The target is a bacterial DNA-binding protein.

Target sequence: MFKQKYIITVESETPPKICLGDSIHGTTVIALESEQYPDLVDVAWLAKRFQMSRASISAKINCFNVGGPRKQLFDPNVVIPILKTNLTNRRGRKRIN

Starting minibinder sequence: SLLEKLKKYISKLEDLAKKLRDKGEDNEADVISSIVEAFKAAEASKEPVETYKRIVKNAKYIIKNKVSKKTSDEIVKQAKSLLDEILEIIEKQ

Computed backbone of the complex, before any changes:
């Protein structure tokens, strides 16, 4: 019989307590991987991921642009933690100075 | 944590940003302050050691390209030296 592989993606603040070989509802866990990002990403990629406008993204991380003026490019491993921190600050209103 | 081991050098980067602000070079000071914020945010990343290395690489590029020429000659040297010390600490991990 032909076994098929399924991929599930989970989000958590700590690694899930799941090991290779575990049985989940009759299926065997054969791989565990953290998400890997592209080496460089543009503003659109970040805006989609964080559900933020391109202007909001660019305003927060503009200094980390390693591309050119016409094509903003960012290292996601550097800028994603920065953007996650701003999400916890409940954007939508101007913050005090 | 690695952030704790780097605290001294990150504080020195904050001092450089203050010097730039005292000279009225707010845009350049904001660049250095953003690099400091990146180091602080990196502690929560999935691979903190690699993230710190990437911040150093990005910061060297950004400082060279975005800090004023007169002040940036001395400030760039100090910031680069601090970033090199940070990288040395990271690589001992």

All structures and effects on binding described here were computed, not measured.

## Trial 1: Ser34 and Ala41

Swapping serine 34 to threonine and alanine 41 to glycine made the binder a poorer predicted binder than the starting design. Both sit on its second helix, where Ser34 had rested against target Cys63 and Phe64, and Ala41 against target Pro81 and Ile82. The variant could not be placed reliably. Threonine may have crowded its site, or glycine may have loosened the helix, but the effects could not be separated.

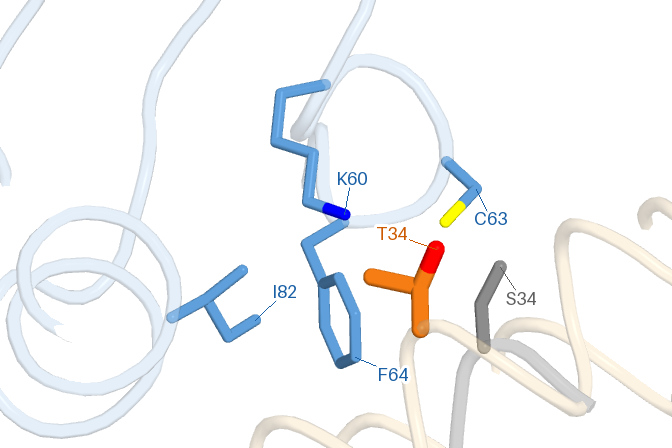
Serine 34 to threonine near target Lys60, Cys63, Phe64 and Ile82, with the old side chain gray, the new one orange and target residues blue. Only one of the repeated predictions is pictured each time, with dashes for its possible hydrogen bonds; the description keeps to bonds found in a majority of the models.

## Trial 2: Arg54 and Tyr61

Computed binding went down with arginine 54 to tyrosine and tyrosine 61 to alanine, both on the binder's third helix. Arg54 had formed a salt bridge with target Asp75 and leaned on Asn77, while Tyr61 had covered target Val66. No dependable pose emerged, and losing either the charge or the ring could have been responsible.

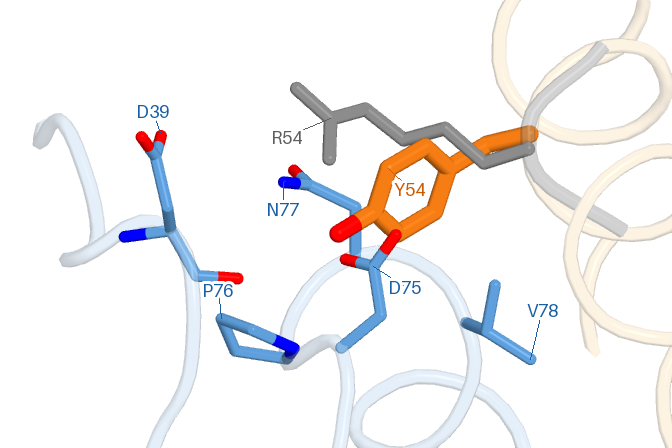
Arginine 54 to tyrosine, overlaid on the earlier pose near target Asp75, Asn77 and Val78.

## Trial 3: Ser34

Serine 34 to isoleucine, on its own, was disfavored by the calculation. The binding mode became uncertain, as it had with threonine. Both replacements branch close to the backbone, so the space beside target Cys63 and Phe64 may be too tight for them, even though isoleucine suits a nonpolar surface chemically.

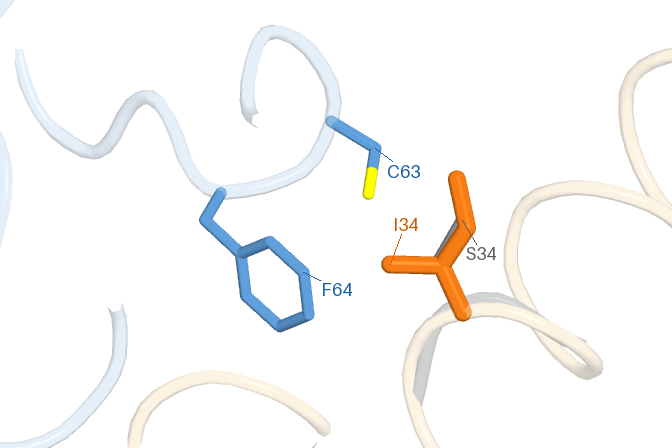
Serine 34 to isoleucine, overlaid on the earlier pose beside target Cys63 and Phe64.

## Trial 4: Ala41

With alanine 41 to arginine, computed binding fell. Alanine's methyl group had fitted against target Pro81 and Ile82, whereas the variant had no clear placement. A long, charged side chain was probably hard to accommodate on this nonpolar patch.

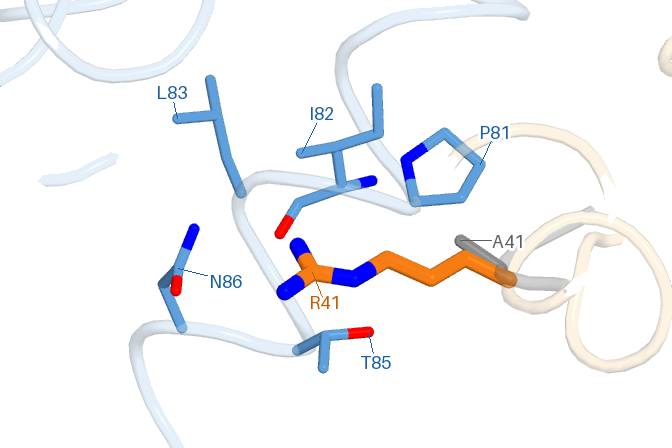
Alanine 41 to arginine, overlaid on the earlier pose near target Pro81, Ile82 and Thr85.

## Trial 5: Glu37

Glutamate 37 to phenylalanine gave a better predicted binder, which became the incumbent. The glutamate, on the binder's second helix, had made no lasting contact with the target. The phenylalanine lay against target Ile82 and Thr85, and the pose shifted. Its ring likely covered nonpolar surface that a carboxylate could not use.

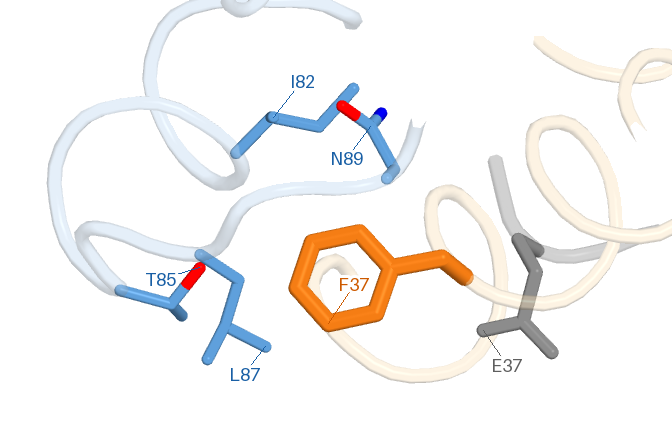
Glutamate 37 to phenylalanine near target Ile82 and Thr85.

## Trial 6: Ile62

Computed binding dropped sharply when binder isoleucine 62 was changed to phenylalanine. From the third helix, the isoleucine had nestled against target Cys63 and Phe64. The variant found no convincing pose, suggesting that the rigid ring was too bulky here.

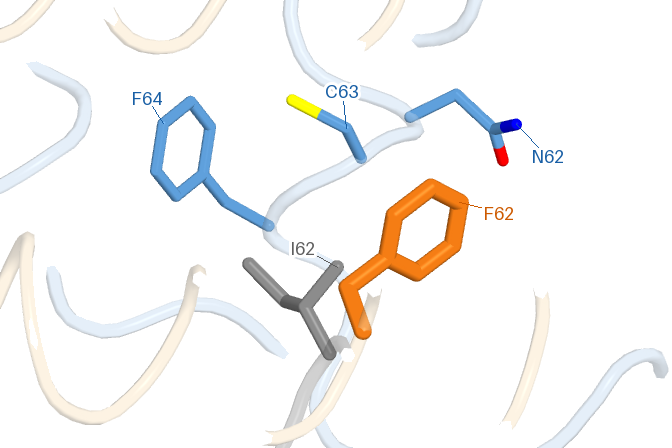
Isoleucine 62 to phenylalanine near target Asn62, Cys63 and Phe64.

## Trial 7: Ile62

Isoleucine 62 to glycine left computed binding about level, and the incumbent stayed. Glycine only grazed target Cys63, while binder Ser34 lost target Phe64 and binder Ala41 lost target Ile82. In exchange, binder Phe37 reached target Asn86 and binder Lys66 gained a hydrogen bond to target Asn62. These gains and losses may have cancelled.

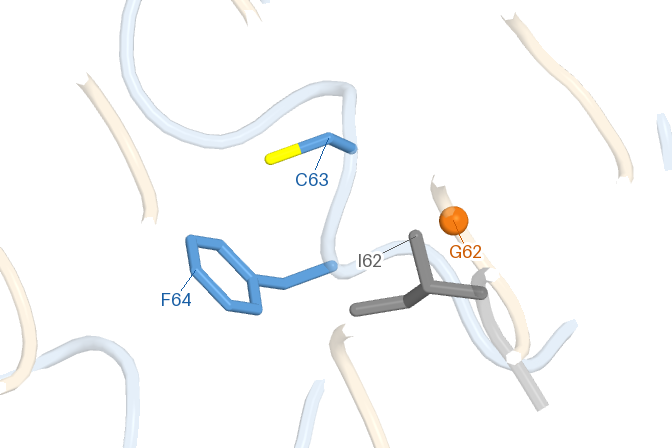
Isoleucine 62 to glycine beside target Cys63 and Phe64.

## Trial 8: Ile62

The calculation strongly favored isoleucine 62 to valine, and this swap joined Phe37 in the incumbent. Valine kept the contact with target Cys63 but gave up Phe64, so added contact did not explain the gain. The series suggested a preferred size: valine may have relieved crowding that phenylalanine worsened, while keeping packing that glycine could not supply.

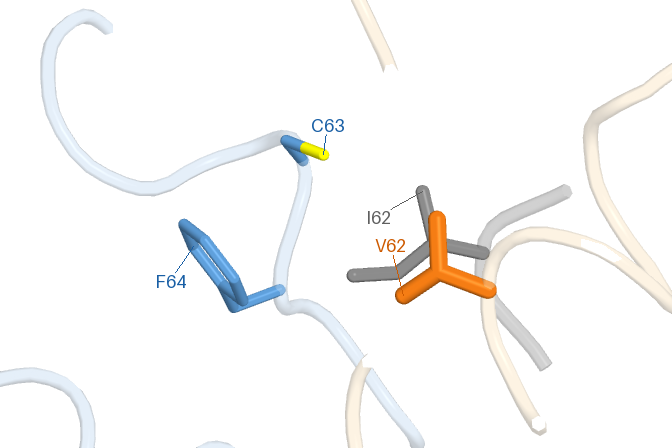
Isoleucine 62 to valine beside target Cys63 and Phe64.

## Trial 9: Arg54 and Lys66

Arginine 54 to lysine, paired with lysine 66 to threonine, produced a much poorer predicted binder. On the binder's third helix, Arg54 had paired with target Asp75, and Lys66 had hydrogen-bonded to the backbone of target Asn62 and Cys63. The variant's placement was unreliable. Lysine retains the charge but lacks arginine's broad hydrogen-bonding group, and threonine has less reach than lysine, so either swap may have hurt.

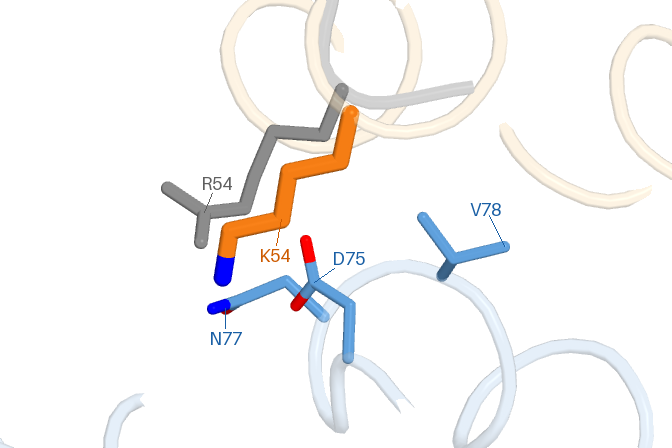
Arginine 54 to lysine, overlaid on the earlier pose near target Asp75, Asn77 and Val78.

## Trial 10: Ile35 and Lys46

Computed binding went up with isoleucine 35 to valine and lysine 46 to glycine, and both were carried forward. Ile35, on the binder's second helix, had only brushed target Phe64. Neither its replacement nor loop position 46, before or after, held a steady target contact.

The pose shifted, bringing binder Glu47 onto target Pro81. Meanwhile binder Phe37, Ala41 and Asn58 lost their packing against target Thr85, Pro81 and Phe64, respectively. The benefit was presumably indirect, perhaps through a more flexible loop or altered helix packing, and could not be assigned to either swap.

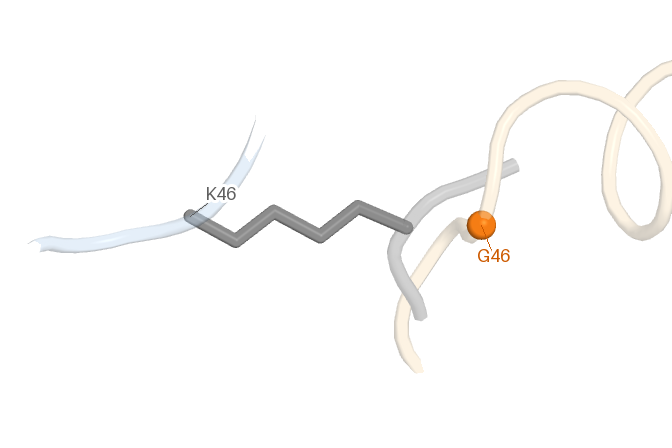
Lysine 46 to glycine, with the old binder overlaid on the new pose and no target residue near enough to draw.

## Trial 11: Thr51

Threonine 51 to phenylalanine was heavily disfavored by the calculation. The threonine, on the binder's third helix, had just skimmed target Asn77. The ring spread over target Val78, Pro81 and Ile82, but binder Ala41 lost Ile82 and binder Ile55 lost Val78. It seemed to compete for surface already in use, displacing residues that fitted better.

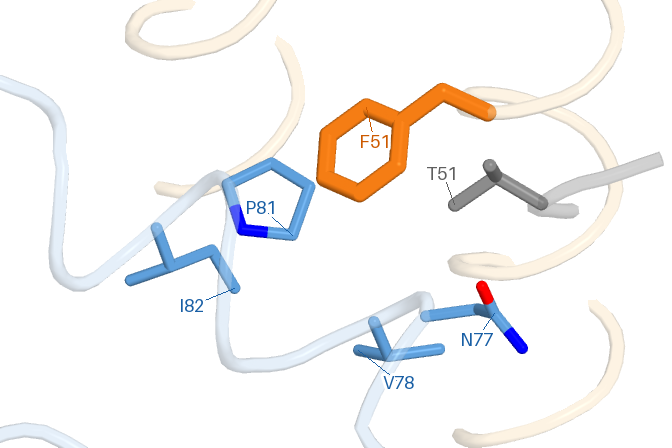
Threonine 51 to phenylalanine near target Asn77, Val78, Pro81 and Ile82.

## Trial 12: Ala38 and Lys66

Alanine 38 to isoleucine together with lysine 66 to isoleucine sent computed binding steeply down. Ala38, on the binder's second helix, had been tucked against target Phe64 and Ile82, while binder Lys66 by then only grazed target Asn65 and Gly67. No trustworthy pose resulted. Crowding at position 38 was plausible, though losing the lysine may also have mattered.

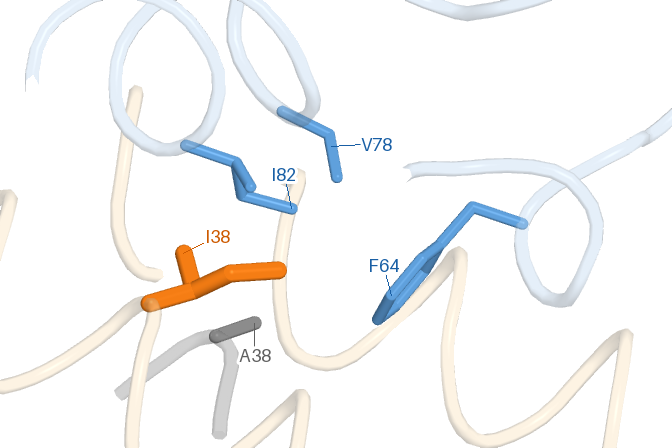
Alanine 38 to isoleucine near target Phe64, Val78 and Ile82.

## Trial 13: Ala44

Alanine 44 to glutamate made little difference to computed binding and was not kept. The alanine, on the binder's second helix, had no regular target partner, and the glutamate made only glancing contact with target Thr85. Its charge probably stayed in solvent at the rim of the interface.

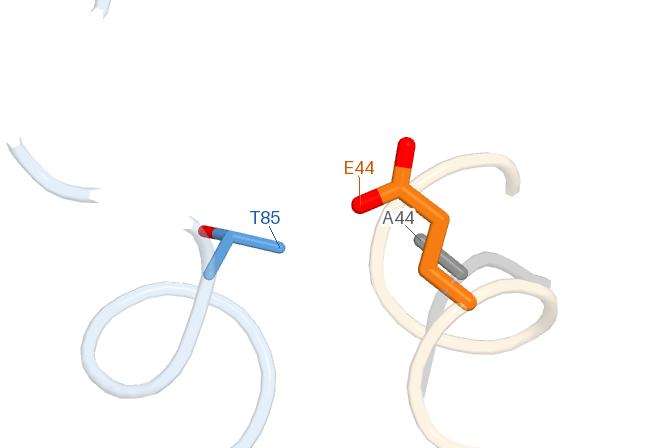
Alanine 44 to glutamate near target Thr85.

## Trial 14: Val31 and Ile55

A poorer predicted binder came from valine 31 to leucine and isoleucine 55 to leucine. Position 31, on the binder's second helix, lost its faint contact with target Cys63. On the third helix, Leu55 kept target Val78 and added Phe64, which binder Asn58 also packed against again. The extra contacts did not account for the decline, and either leucine may have disturbed the fit between the binder's helices.

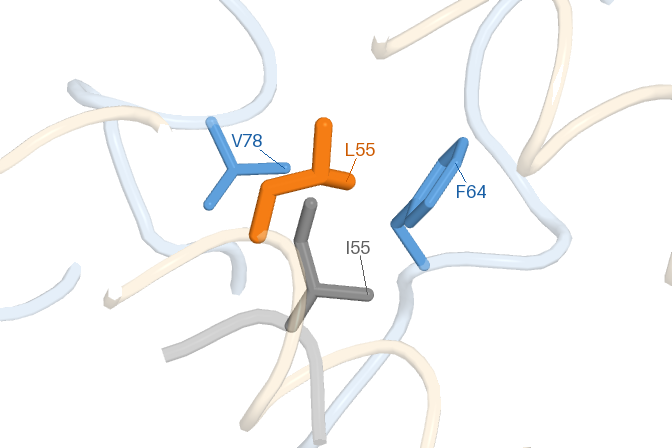
Isoleucine 55 to leucine beside target Phe64 and Val78.

## Trial 15: Lys19

Computed binding was essentially unchanged by lysine 19 to isoleucine, so the incumbent stood. Neither side chain engaged the target from this spot on the binder's first helix, which likely explained why removing the charge mattered so little.

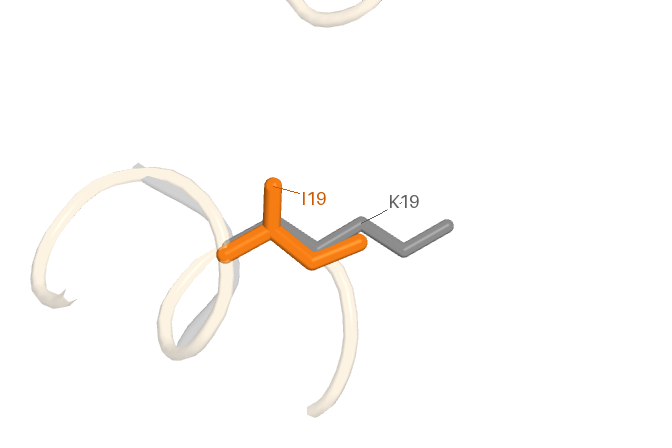
Lysine 19 to isoleucine, with the old binder overlaid on the new pose and no target residue within drawing range.

## Trial 16: Ile55

Isoleucine 55 to aspartate lowered computed binding greatly. The isoleucine had sat against target Val78, and the variant had no well-defined pose. Aspartate probably sacrificed hydrophobic packing and put a charge where it would be costly to bury.

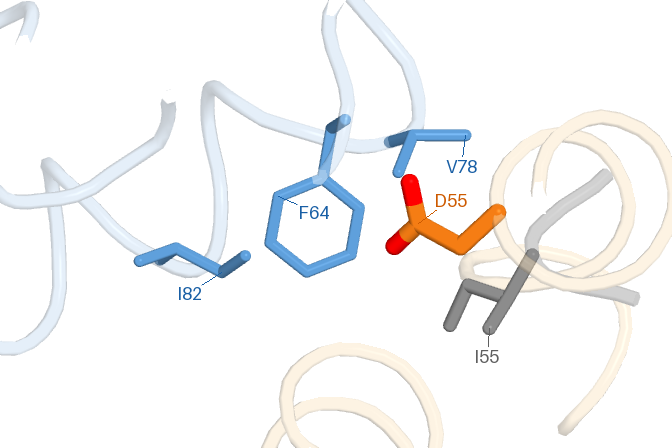
Isoleucine 55 to aspartate, overlaid on the earlier pose near target Phe64, Val78 and Ile82.

## What the predictions favored

The best design was the incumbent from trial 10, carrying Val35, Phe37, Gly46 and Val62. It was a far better predicted binder than the start, with a confidently modelled interface.

Final sequence: SLLEKLKKYISKLEDLAKKLRDKGEDNEADVISSVVFAFKAAEASGEPVETYKRIVKNAKYVIKNKVSKKTSDEIVKQAKSLLDEILEIIEKQ

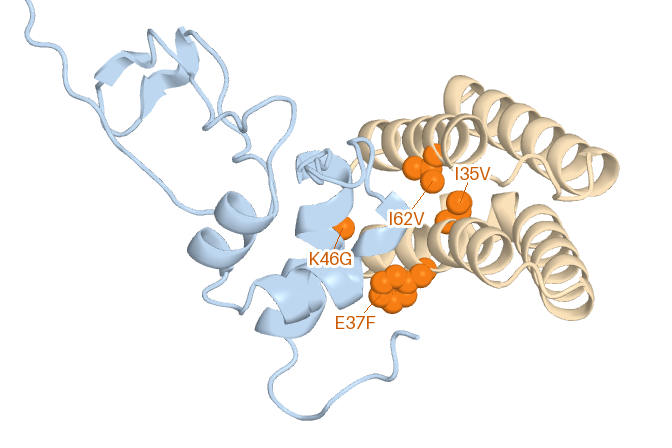
The whole final complex, with the target pale blue, the binder pale orange and side chains that differ from the start as orange spheres.

The predictions favored a close fit of the binder's second and third helices over the nonpolar surface formed by target Cys63, Phe64, Val78, Pro81 and Ile82. That meant small side chains at binder positions 34, 38 and 41, an aromatic ring at 37 beside target Ile82, a hydrophobic residue such as isoleucine at 55 against target Val78, and a compact valine at 62.

Around this core, binder Arg54 formed a salt bridge with target Asp75, Asn58 hydrogen-bonded to the backbone of target Phe64, Tyr61 covered target Val66, and Glu47 rested on target Pro81. These looked worth preserving, as did Val35 with Gly46, though none was tested alone.

The calculation disfavored extra bulk at binder positions 34, 51 and 62, and possibly 38, as well as arginine at 41 and aspartate at 55. New packing was favored at the underused position 37, but was best avoided where it displaced an existing fit.